The site on PRTRC genetic system protein C from Victivallis poses a mixed chemical problem. Methionine, isoleucine, valine and leucine side chains lie among charged and polar residues on helices, strands and loops, so a binder must cover nonpolar surface while accommodating the polar groups beside it. The binder here is an antibody Fv, numbered sequentially along its heavy and light chains. All structures and outcomes are computed predictions, and none is a laboratory measurement.

Target sequence: MATRSSSRIFSYNGKVLEDPVPNEPVKKAMEILSVMHPELNNAVLKGPTVGRDGVKHYKIEKRVGNFN

Starting design: VH: QVQLVQSGAEVKKPGASVKVSCKASGYTFTNYNMHWVRQAPGQGLEWMGTILPSYGVTNYAQKFQGRVSMTRDTSTSTVYMELSSLRYEDTAVYYCARSLFSLGGDDDGIRIGYLEYWGQGTLVTVSS VL: QSVLTQPASVSGSPGQSITISCTGTSSDVENLDSVSWYQQHPGKAPKLMIYEVSKRPSGVSSRFSGSKSGNTASLTISGLQAEDEADYYCFSPASGSQNVFGGGTKLTVL

Computed backbone of the complex, before any changes:
């Protein structure tokens, strides 16, 4: 049985987050990830960038500069 | 009009379990997250966990991991919170509260939302 | 032990302004851009007063305002009235896949 690679990857702070619903729109995946990881609140979803294998890479990045 | 109506007060013995219900109306049930928050007498608010009704995905506060279970019944627009192995310190008012997720706007910002609508609260008393 | 620290109590006279603070650590609460504030009168469910730092829901008086600076969020109530006497809580996402409330602040109107 052929192994099919994921068409997208999400990361936060350099760590890959498992895509809970690979066949759903990105917004639905983010909704689920936000329940699982509420620390993503007020972060910014960037991308995708596409690797050589065609995999889309989405980065979730913490906003900076608003706190002292 | 959005309403969250909770089940009635409960009296339980230590070691038992309690299951509190929260019936939602006035909105599309599966489009919003539901939180459970408790408050012991004379104490502050304590977040217990969140459920996404459309997928049943949950996130529990570390303090309650292993003792709490949150479920839903989409056919009745109802969420449930079950707390097991009850102790005297679990005596509290238990609230359900609704929030919304959003993504986008100017900068694809992730917004997990805020607890806009609250149920009336359910008193659970743990007493021998 | 909440990772969001609020003063236990604050007080003010009718007509004055007061500010309630909510301070997190950078390691446990990485930002407060999603902080919300809740008012609770005795025997009642909490009521949302401020969301996303400074936004007011419909029906909340403009006397309530919110702000943040560094790791501290603030709720300011101007023109204090007797009915403002209540407990106030901040709420924010936190590290470790958690959401947290501050410990709460009792506001007394003298």
């Amino acid at each position: 049985m052929a192994t099919r690679s994921s068409s997208r990857i999400f990361s936060y702070n350099g760590k890959v987050l498992e895509d809970p619903v690979p066949n759903e729109p990105v917004k639905k995946a983010m909704e689920i990830l936000s329940v699982m990881h509420p620390e993503l609140n007020n972060a910014v979803l960037k991308g995708p960038t596409v690797g050589r294998d065609g995999v889309k890479h989405y980065k979730i990045e913490k906003r900076v500069g608003n706190f002292n | 009009q959005v309403q969250l109506v909770q089940s009635g007060a409960e009296v339980k013995k230590p070691g038992a379990s309690v299951k509190v219900s929260c019936k939602a109306s006035g909105y599309t049930f599966t489009n919003y997250n539901m939180h459970w928050v408790r408050q012991a007498p004379g104490q502050g608010l304590e977040w217990m966990g969140t459920i996404l009704p459309s997928y049943g995905v949950t996130n529990y506060a570390q303090k309650f991991q292993g003792r709490v279970s949150m479920t839903r019944d989409t056919s009745t627009s109802t969420v449930y919170m079950e707390l097991s192995s009850l102790r005297y310190e679990d005596t509290a008012v238990y609230y359900c509260a609704r929030s919304l997720f959003s993504l986008g706007g100017d900068d694809d910002g992730i917004r997990i939302g805020y607890l806009e609508y609250w149920g009336q609260g359910t008193l659970v008393t743990v007493s021998s | 032990q909440s990772v969001l620290t609020q003063p236990a109590s604050v007080s003010g006279s009718p007509g004055q302004s007061i500010t309630i603070s909510c301070t997190g650590t950078s390691s446990d609460v990485e930002n407060l851009d999603s902080v919300s504030w809740y008012q609770q009168h005795p025997g009642k469910a909490p009521k949302l007063m401020i969301y996303e730092v400074s936004k007011r829901p419909s029906g909340v008086s403009s006397r309530f305002s919110g702000s943040k600076s560094g790791n501290t969020a603030s709720l300011t109530i101007s023109g204090l009235q007797a009915e403002d006497e209540a407990d106030y809580y901040c709420f924010s996402p936190a590290s470790g896949s958690q959401n947290v409330f501050g410990g709460g602040t009792k506001l007394t109107v003298l």

Each design is made from, and compared with, the best one so far, called the baseline. Binder residues are marked heavy or light, and all others belong to the target.

The first design combines heavy I112L, light E30V and light S34M. Heavy Ile112 contacts Ser34 and Pro38 and makes a backbone hydrogen bond to Asn41, light Glu30 grazes Tyr12 and Lys62, and light Ser34 rests against Asn41. Predicted affinity decreases. The complex cannot be modelled with confidence, so no contacts are available to assign the cause.

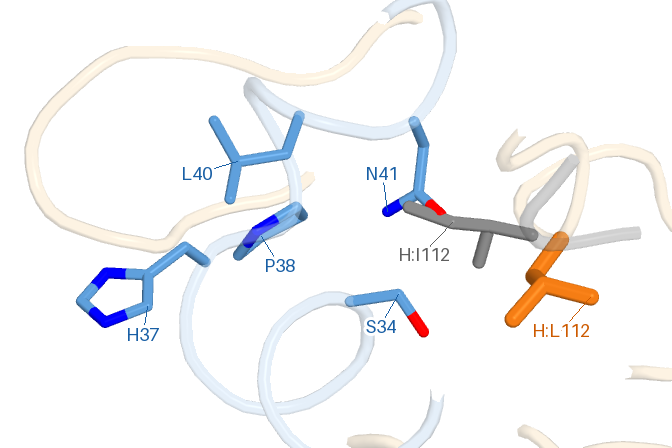
Heavy I112L near Ser34, Pro38 and Asn41, with the old side chain gray, the new one orange and target residues blue. Throughout, dashed lines are the polar contacts of just the one model drawn; the text goes by what most predictions agree on, which may be fewer bonds.

The next changes are heavy S54D, heavy L103Y and light N31D. Heavy Ser54 only brushes Lys28, heavy Leu103 lies against Lys27, Met30 and Leu45, and light Asn31 sits loosely by Asn41, Asn42 and Lys62. The design scores below the baseline. Heavy Asp54 and light Asp31 form salt bridges with Lys28 and Lys62, respectively, but heavy Tyr103 loses Met30 and heavy Ile110 loses Ala43. Exposed ion pairs often gain little over hydration, and these may not offset the lost packing.

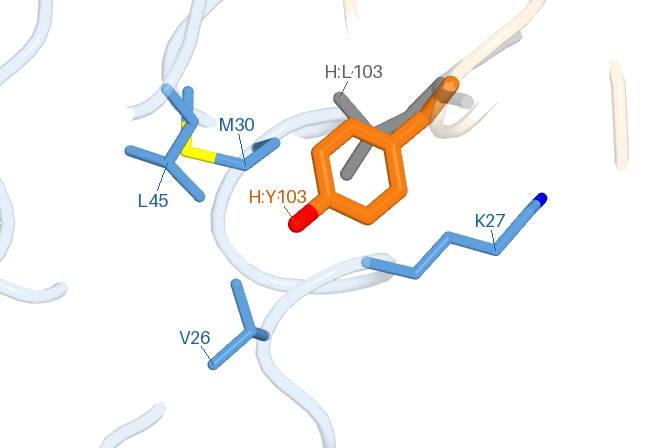
Heavy L103Y beside Val26, Lys27, Met30 and Leu45.

Light L32Y and light S34F place aromatic rings in CDR-L1, where light Leu32 has no consistent target contact and light Ser34 touches Asn41. The pair is expected to hurt binding, and no reliable pose emerges. Both designs that enlarge light Ser34 fare poorly, which could reflect crowding near Asn41, although neither isolates that change.

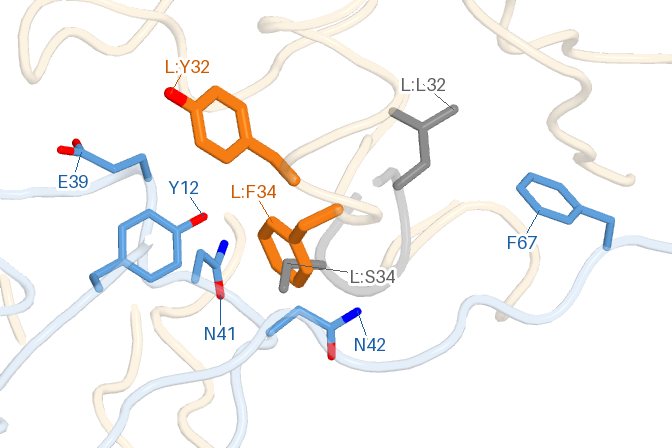
Light S34F and L32Y near Glu39, Asn41, Asn42 and Phe67.

Heavy V57A trims a side chain that covers Ile32, Val35 and Met36. Predicted affinity is essentially unchanged, and the baseline stays. The alanine only skims Ile32 and Val35, while heavy Phe101 loses its contacts and other CDR-H3 residues pick up Glu31, Ser34 and Asn41. Either the valine contributes little or this rearrangement compensates.

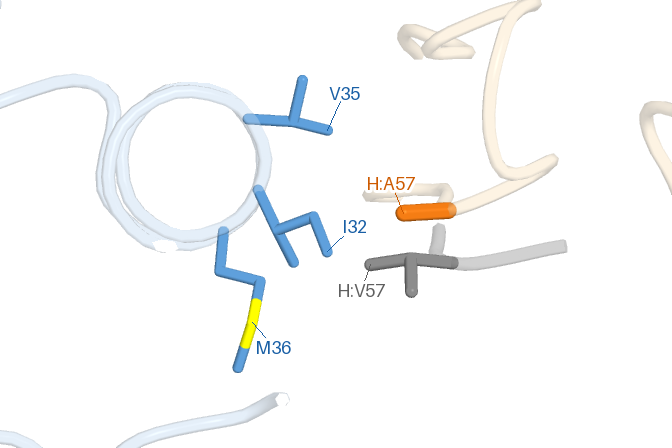
Heavy V57A facing Ile32, Val35 and Met36.

Heavy L103F is paired with light D33Q. The leucine contacts Lys27, Met30 and Leu45, and the aspartate hydrogen-bonds to Asn42. Predicted affinity increases, and both changes enter the baseline. Heavy Phe103 keeps the leucine's partners and adds Val26, while light Gln33 makes a backbone hydrogen bond to Asn42 and reaches Phe67. Broader surface coverage is a plausible reason, but the credit cannot be divided.

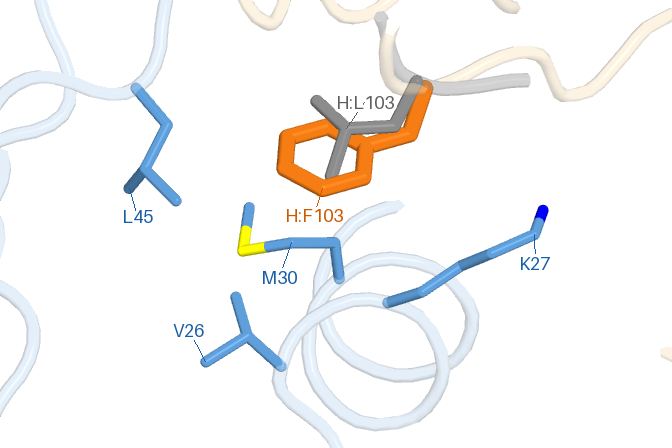
Heavy L103F with Val26, Lys27, Met30 and Leu45.

Light S97I replaces a CDR-L3 serine that hydrogen-bonds to His37, Glu39 and the backbone of Met36. This design scores far below the baseline. The isoleucine makes only glancing contact from Met36 to Glu39, and heavy Ile112 loses Pro38. A branched hydrocarbon cannot replace the hydroxyl's bonds and probably fits this polar spot poorly.

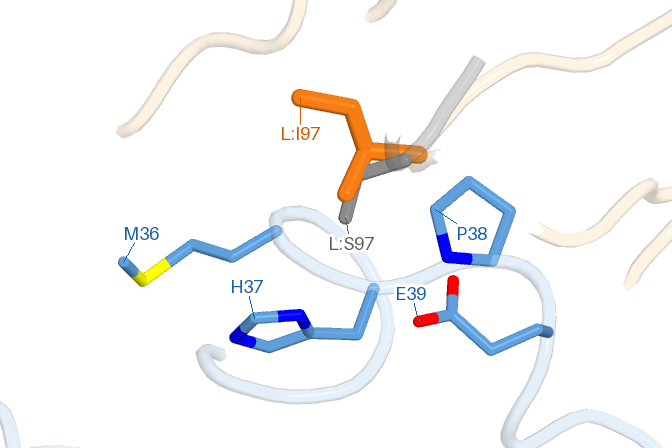
Light S97I beside Met36, His37, Pro38 and Glu39.

Heavy R111K alters a residue whose positive charge lies close to Arg63. The design scores level with the baseline and is not kept. Lysine leaves the same charge in much the same place, so any repulsion presumably persists.

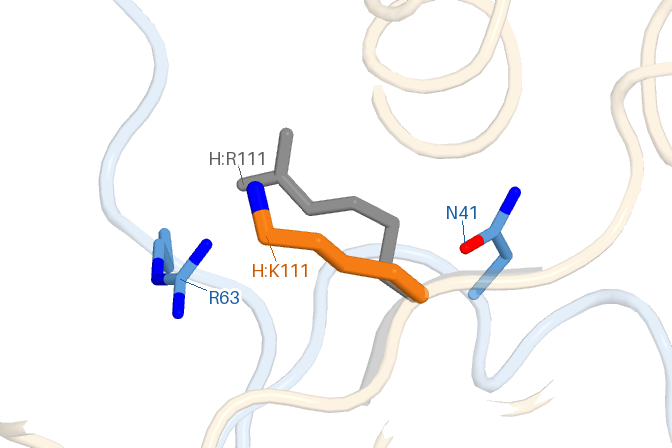
Heavy R111K near Asn41 and Arg63.

Another design joins heavy D107F, light E52N and light S97I. Heavy Asp107 forms a salt bridge with Arg63, light Glu52 touches Asn42, and light Ser97 bonds to Met36, His37 and Glu39. Predicted affinity decreases sharply, and the pose becomes uncertain. Light S97I is strongly unfavorable alone, so the result says little about the other changes.

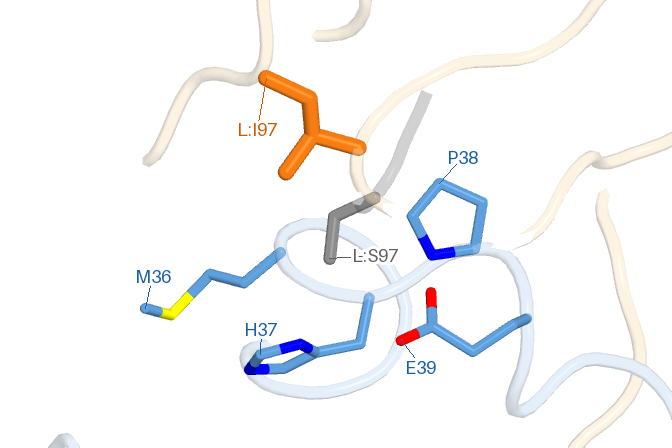
Light S97I and target residues Met36 through Glu39.

Heavy D108Y and light N99Y accompany the reversion light Q33D. Heavy Asp108 pairs backbone to backbone with Leu45, light Asn99 touches Pro38, and light Gln33 contacts Asn42 and Phe67. The set is expected neither to help nor to hurt, and the baseline stands. Each replacement keeps those contacts, as is reasonable for backbone bonds, which need no particular side chain. Heavy Tyr55 gains a hydrogen bond to Glu24, while light Ser97 loses those to His37 and Glu39, so these particular serine bonds may be dispensable or offset.

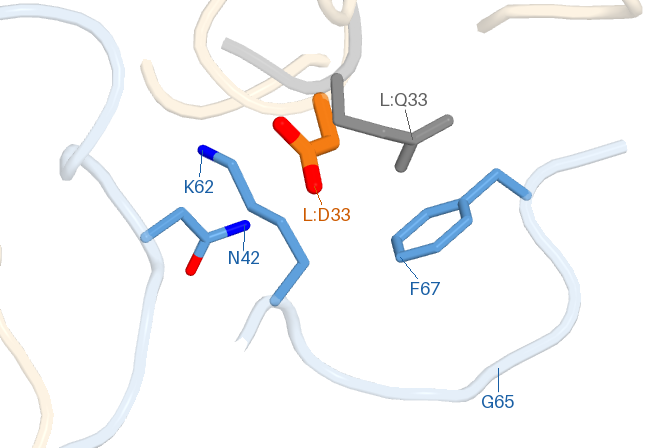
Light Q33D near Asn42, Lys62 and Phe67.

Heavy Y55D, heavy D107L and light N99V come next. Heavy Tyr55 lies on Lys28 and Ile32, heavy Asp107 pairs with Arg63, and light Asn99 contacts Pro38. Predicted affinity decreases steeply, with no dependable model of the complex. Losing the aromatic cover or the salt bridge could be responsible, but the effects cannot be separated.

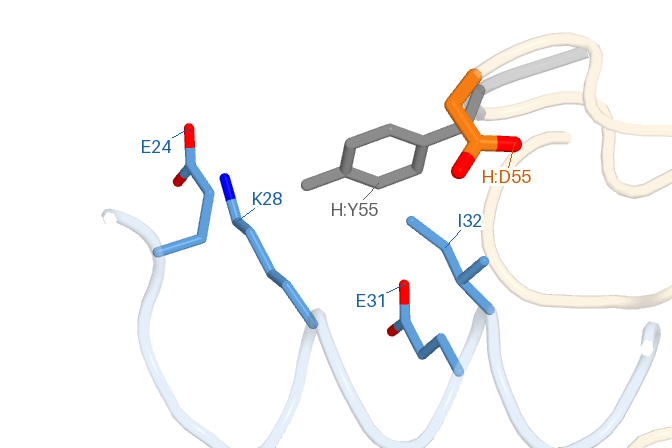
Heavy Y55D, laid onto the baseline pose, near Glu24, Lys28, Glu31 and Ile32.

Heavy I110Q acts on a CDR-H3 residue that nestles against Met30, Leu40 and Ala43 and pairs its backbone with Asn42 and Ala43. The change is expected to hurt binding severely. Glutamine holds no consistent contact, and the nearby backbone bond from heavy Asp108 to Leu45 disappears too. The isoleucine probably anchors the loop in a nonpolar patch, where burying an amide would be costly.

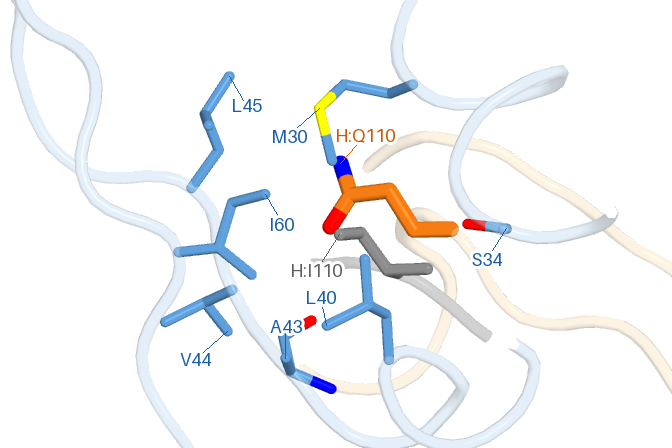
Heavy I110Q among Met30, Leu40, Ala43 and Leu45.

Heavy Y55R and heavy I112Y are tested together. The original tyrosine covers Lys28 and Ile32, and the isoleucine contacts Ser34, Pro38 and Asn41. The result falls far below the baseline score. Heavy Tyr112 retains the isoleucine's contacts, while heavy Arg55 keeps Ile32 and bridges to Glu24 but brings positive charge close to Lys28. Light Ser97 also loses its bonds to His37 and Glu39. Repulsion may contribute, although both designs that put either charge at heavy position 55 score poorly and both carry other changes.

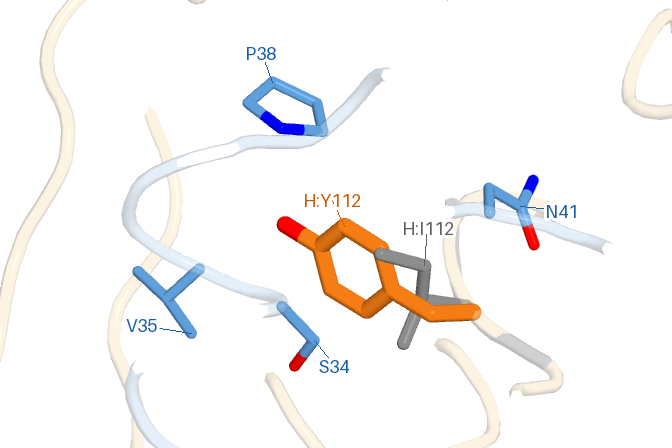
Heavy I112Y beside Ser34, Val35, Pro38 and Asn41.

Light P93V changes a CDR-L3 proline that rests on Pro38. The design scores above the baseline and replaces it. Valine touches both Pro38 and Glu39, heavy Tyr55 gains Val21, and heavy Arg111 no longer lies close to Arg63, although heavy Leu52 loses Val35 and heavy Ile110 loses Met30. The benefit may come from the valine's wider contact or from a slight repositioning once the proline ring is gone.

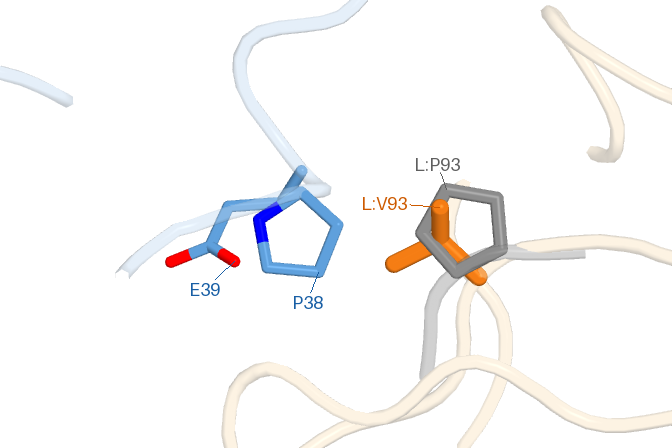
Light P93V against Pro38 and Glu39.

Heavy S99D, F103H and G109Q all fall in CDR-H3. Heavy Ser99 has no consistent contact, heavy Phe103 covers Val26, Lys27, Met30 and Leu45, and heavy Gly109 grazes Ala43, Val44 and Arg63. Predicted affinity increases, and all three changes are carried forward. Heavy Gln109 hydrogen-bonds to Asn42 and lies along Val44 and Arg63, and heavy Ile110 regains Met30. Heavy Asp99 stays off the target, and heavy His103 touches only Glu31, so the phenylalanine's packing is not essential in this combination. The glutamine, filling space that glycine leaves empty, is a plausible but unisolated source of the gain.

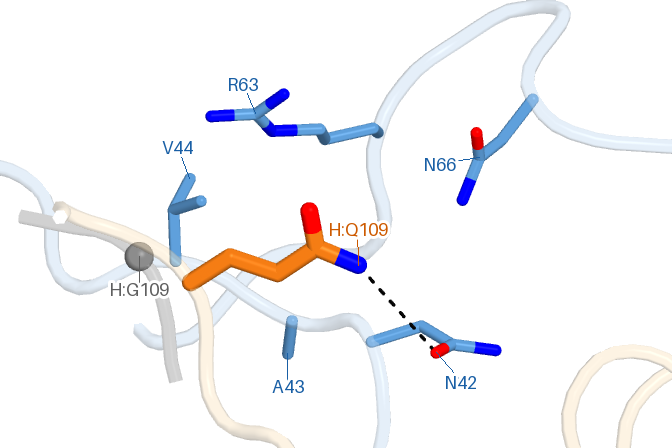
Heavy G109Q near Asn42, Val44 and Arg63.

Light Q33S shortens the residue that touches Phe67 and makes a backbone hydrogen bond to Asn42. Predicted affinity holds steady, so the glutamine remains. Serine keeps the backbone bond but loses Phe67, and heavy Gln109 loses its hydrogen bond to Asn42. Side-chain length at light position 33 therefore appears to matter little.

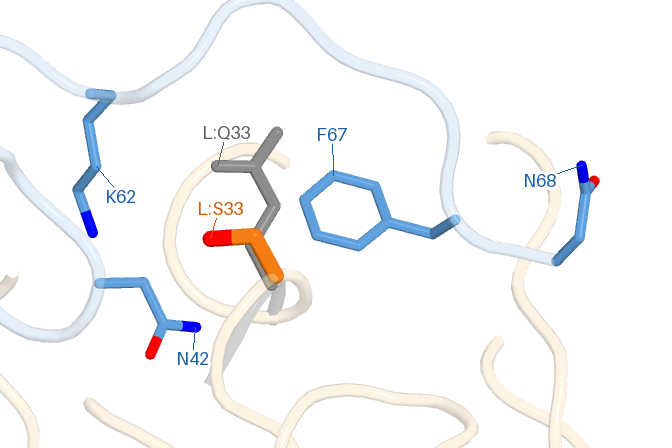
Light Q33S near Asn42, Lys62 and Phe67.

Heavy D108F is combined with heavy Y114Q. In this baseline the aspartate only brushes Ala43, Val44 and Leu45, while the tyrosine hydrogen-bonds to Asn41 and Asn42. The design scores below the baseline. Heavy Phe108 gains Lys27 and packs against Leu45, but heavy Gln114 scarcely reaches Asn41, and heavy Gln109 loses Asn42. Since an earlier design tolerates a ring at heavy position 108, weaker bonding to the asparagines is the likelier cause.

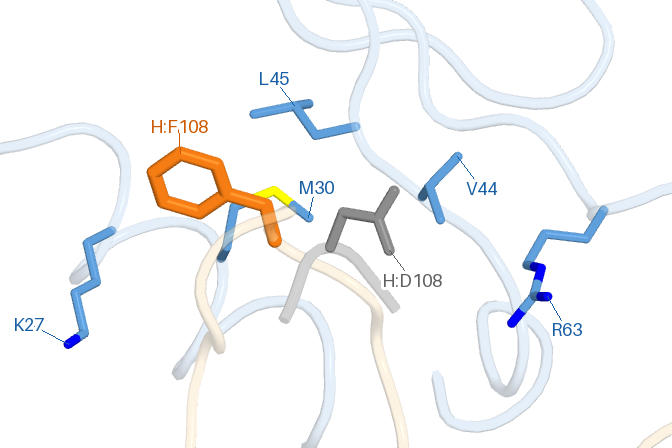
Heavy D108F near Lys27, Met30, Val44 and Leu45.

Heavy N33K and heavy V57L alter an asparagine that grazes Val35 and a valine that now contacts only Ile32. Together they are expected to hurt binding greatly, and the model finds no trustworthy pose. Extra bulk or a buried charge against the helix could explain this, but no contacts are available to confirm it.

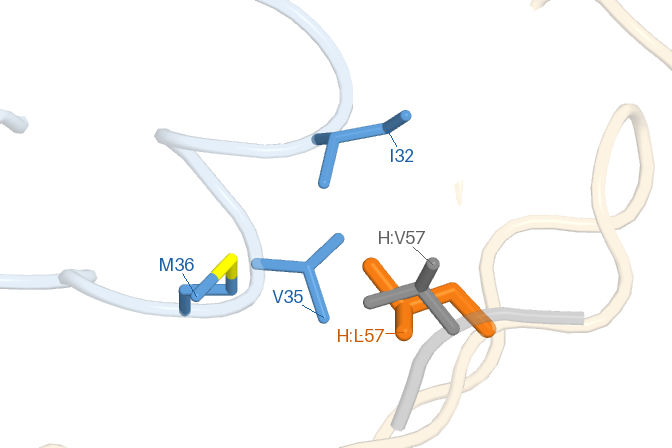
Heavy V57L facing Ile32, Val35 and Met36.

The best design overall carries heavy S99D, L103H and G109Q with light D33Q and P93V. It scores far above the starting design, and its interface is predicted with confidence.

Final design: VH: QVQLVQSGAEVKKPGASVKVSCKASGYTFTNYNMHWVRQAPGQGLEWMGTILPSYGVTNYAQKFQGRVSMTRDTSTSTVYMELSSLRYEDTAVYYCARDLFSHGGDDDQIRIGYLEYWGQGTLVTVSS VL: QSVLTQPASVSGSPGQSITISCTGTSSDVENLQSVSWYQQHPGKAPKLMIYEVSKRPSGVSSRFSGSKSGNTASLTISGLQAEDEADYYCFSVASGSQNVFGGGTKLTVL

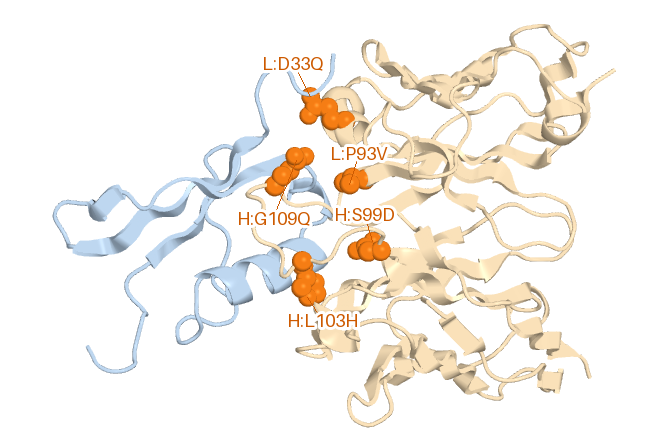
The final complex, with the target pale blue, the binder pale orange and side chains that differ from the start as orange spheres.

The predictions favor a hydrophobic anchor flanked by polar contacts. The clearest preferences, each from a single change, are isoleucine over glutamine at heavy 110 against Met30, Leu40 and Ala43, a small polar serine over isoleucine at light 97 beside Pro38 and Glu39, and valine over proline at light 93 on the same pair. Combined changes give weaker support for hydrogen-bonding side chains at Asn41 and Asn42, namely heavy Gln109, heavy Tyr114 and a small light Ser34, and for keeping heavy Tyr55 over Lys28 and Ile32 and heavy Ile112 at Asn41. Light 33 tolerates serine, heavy 57 alanine and heavy 111 lysine.

The predictions disfavor a polar group in the anchor and hydrocarbon in place of the light Ser97 hydroxyl. More tentatively, they argue against bulk at light 34, charge at heavy 55, a hydrophobic replacement for heavy Asp107, and exposed salt bridges gained at the expense of packing.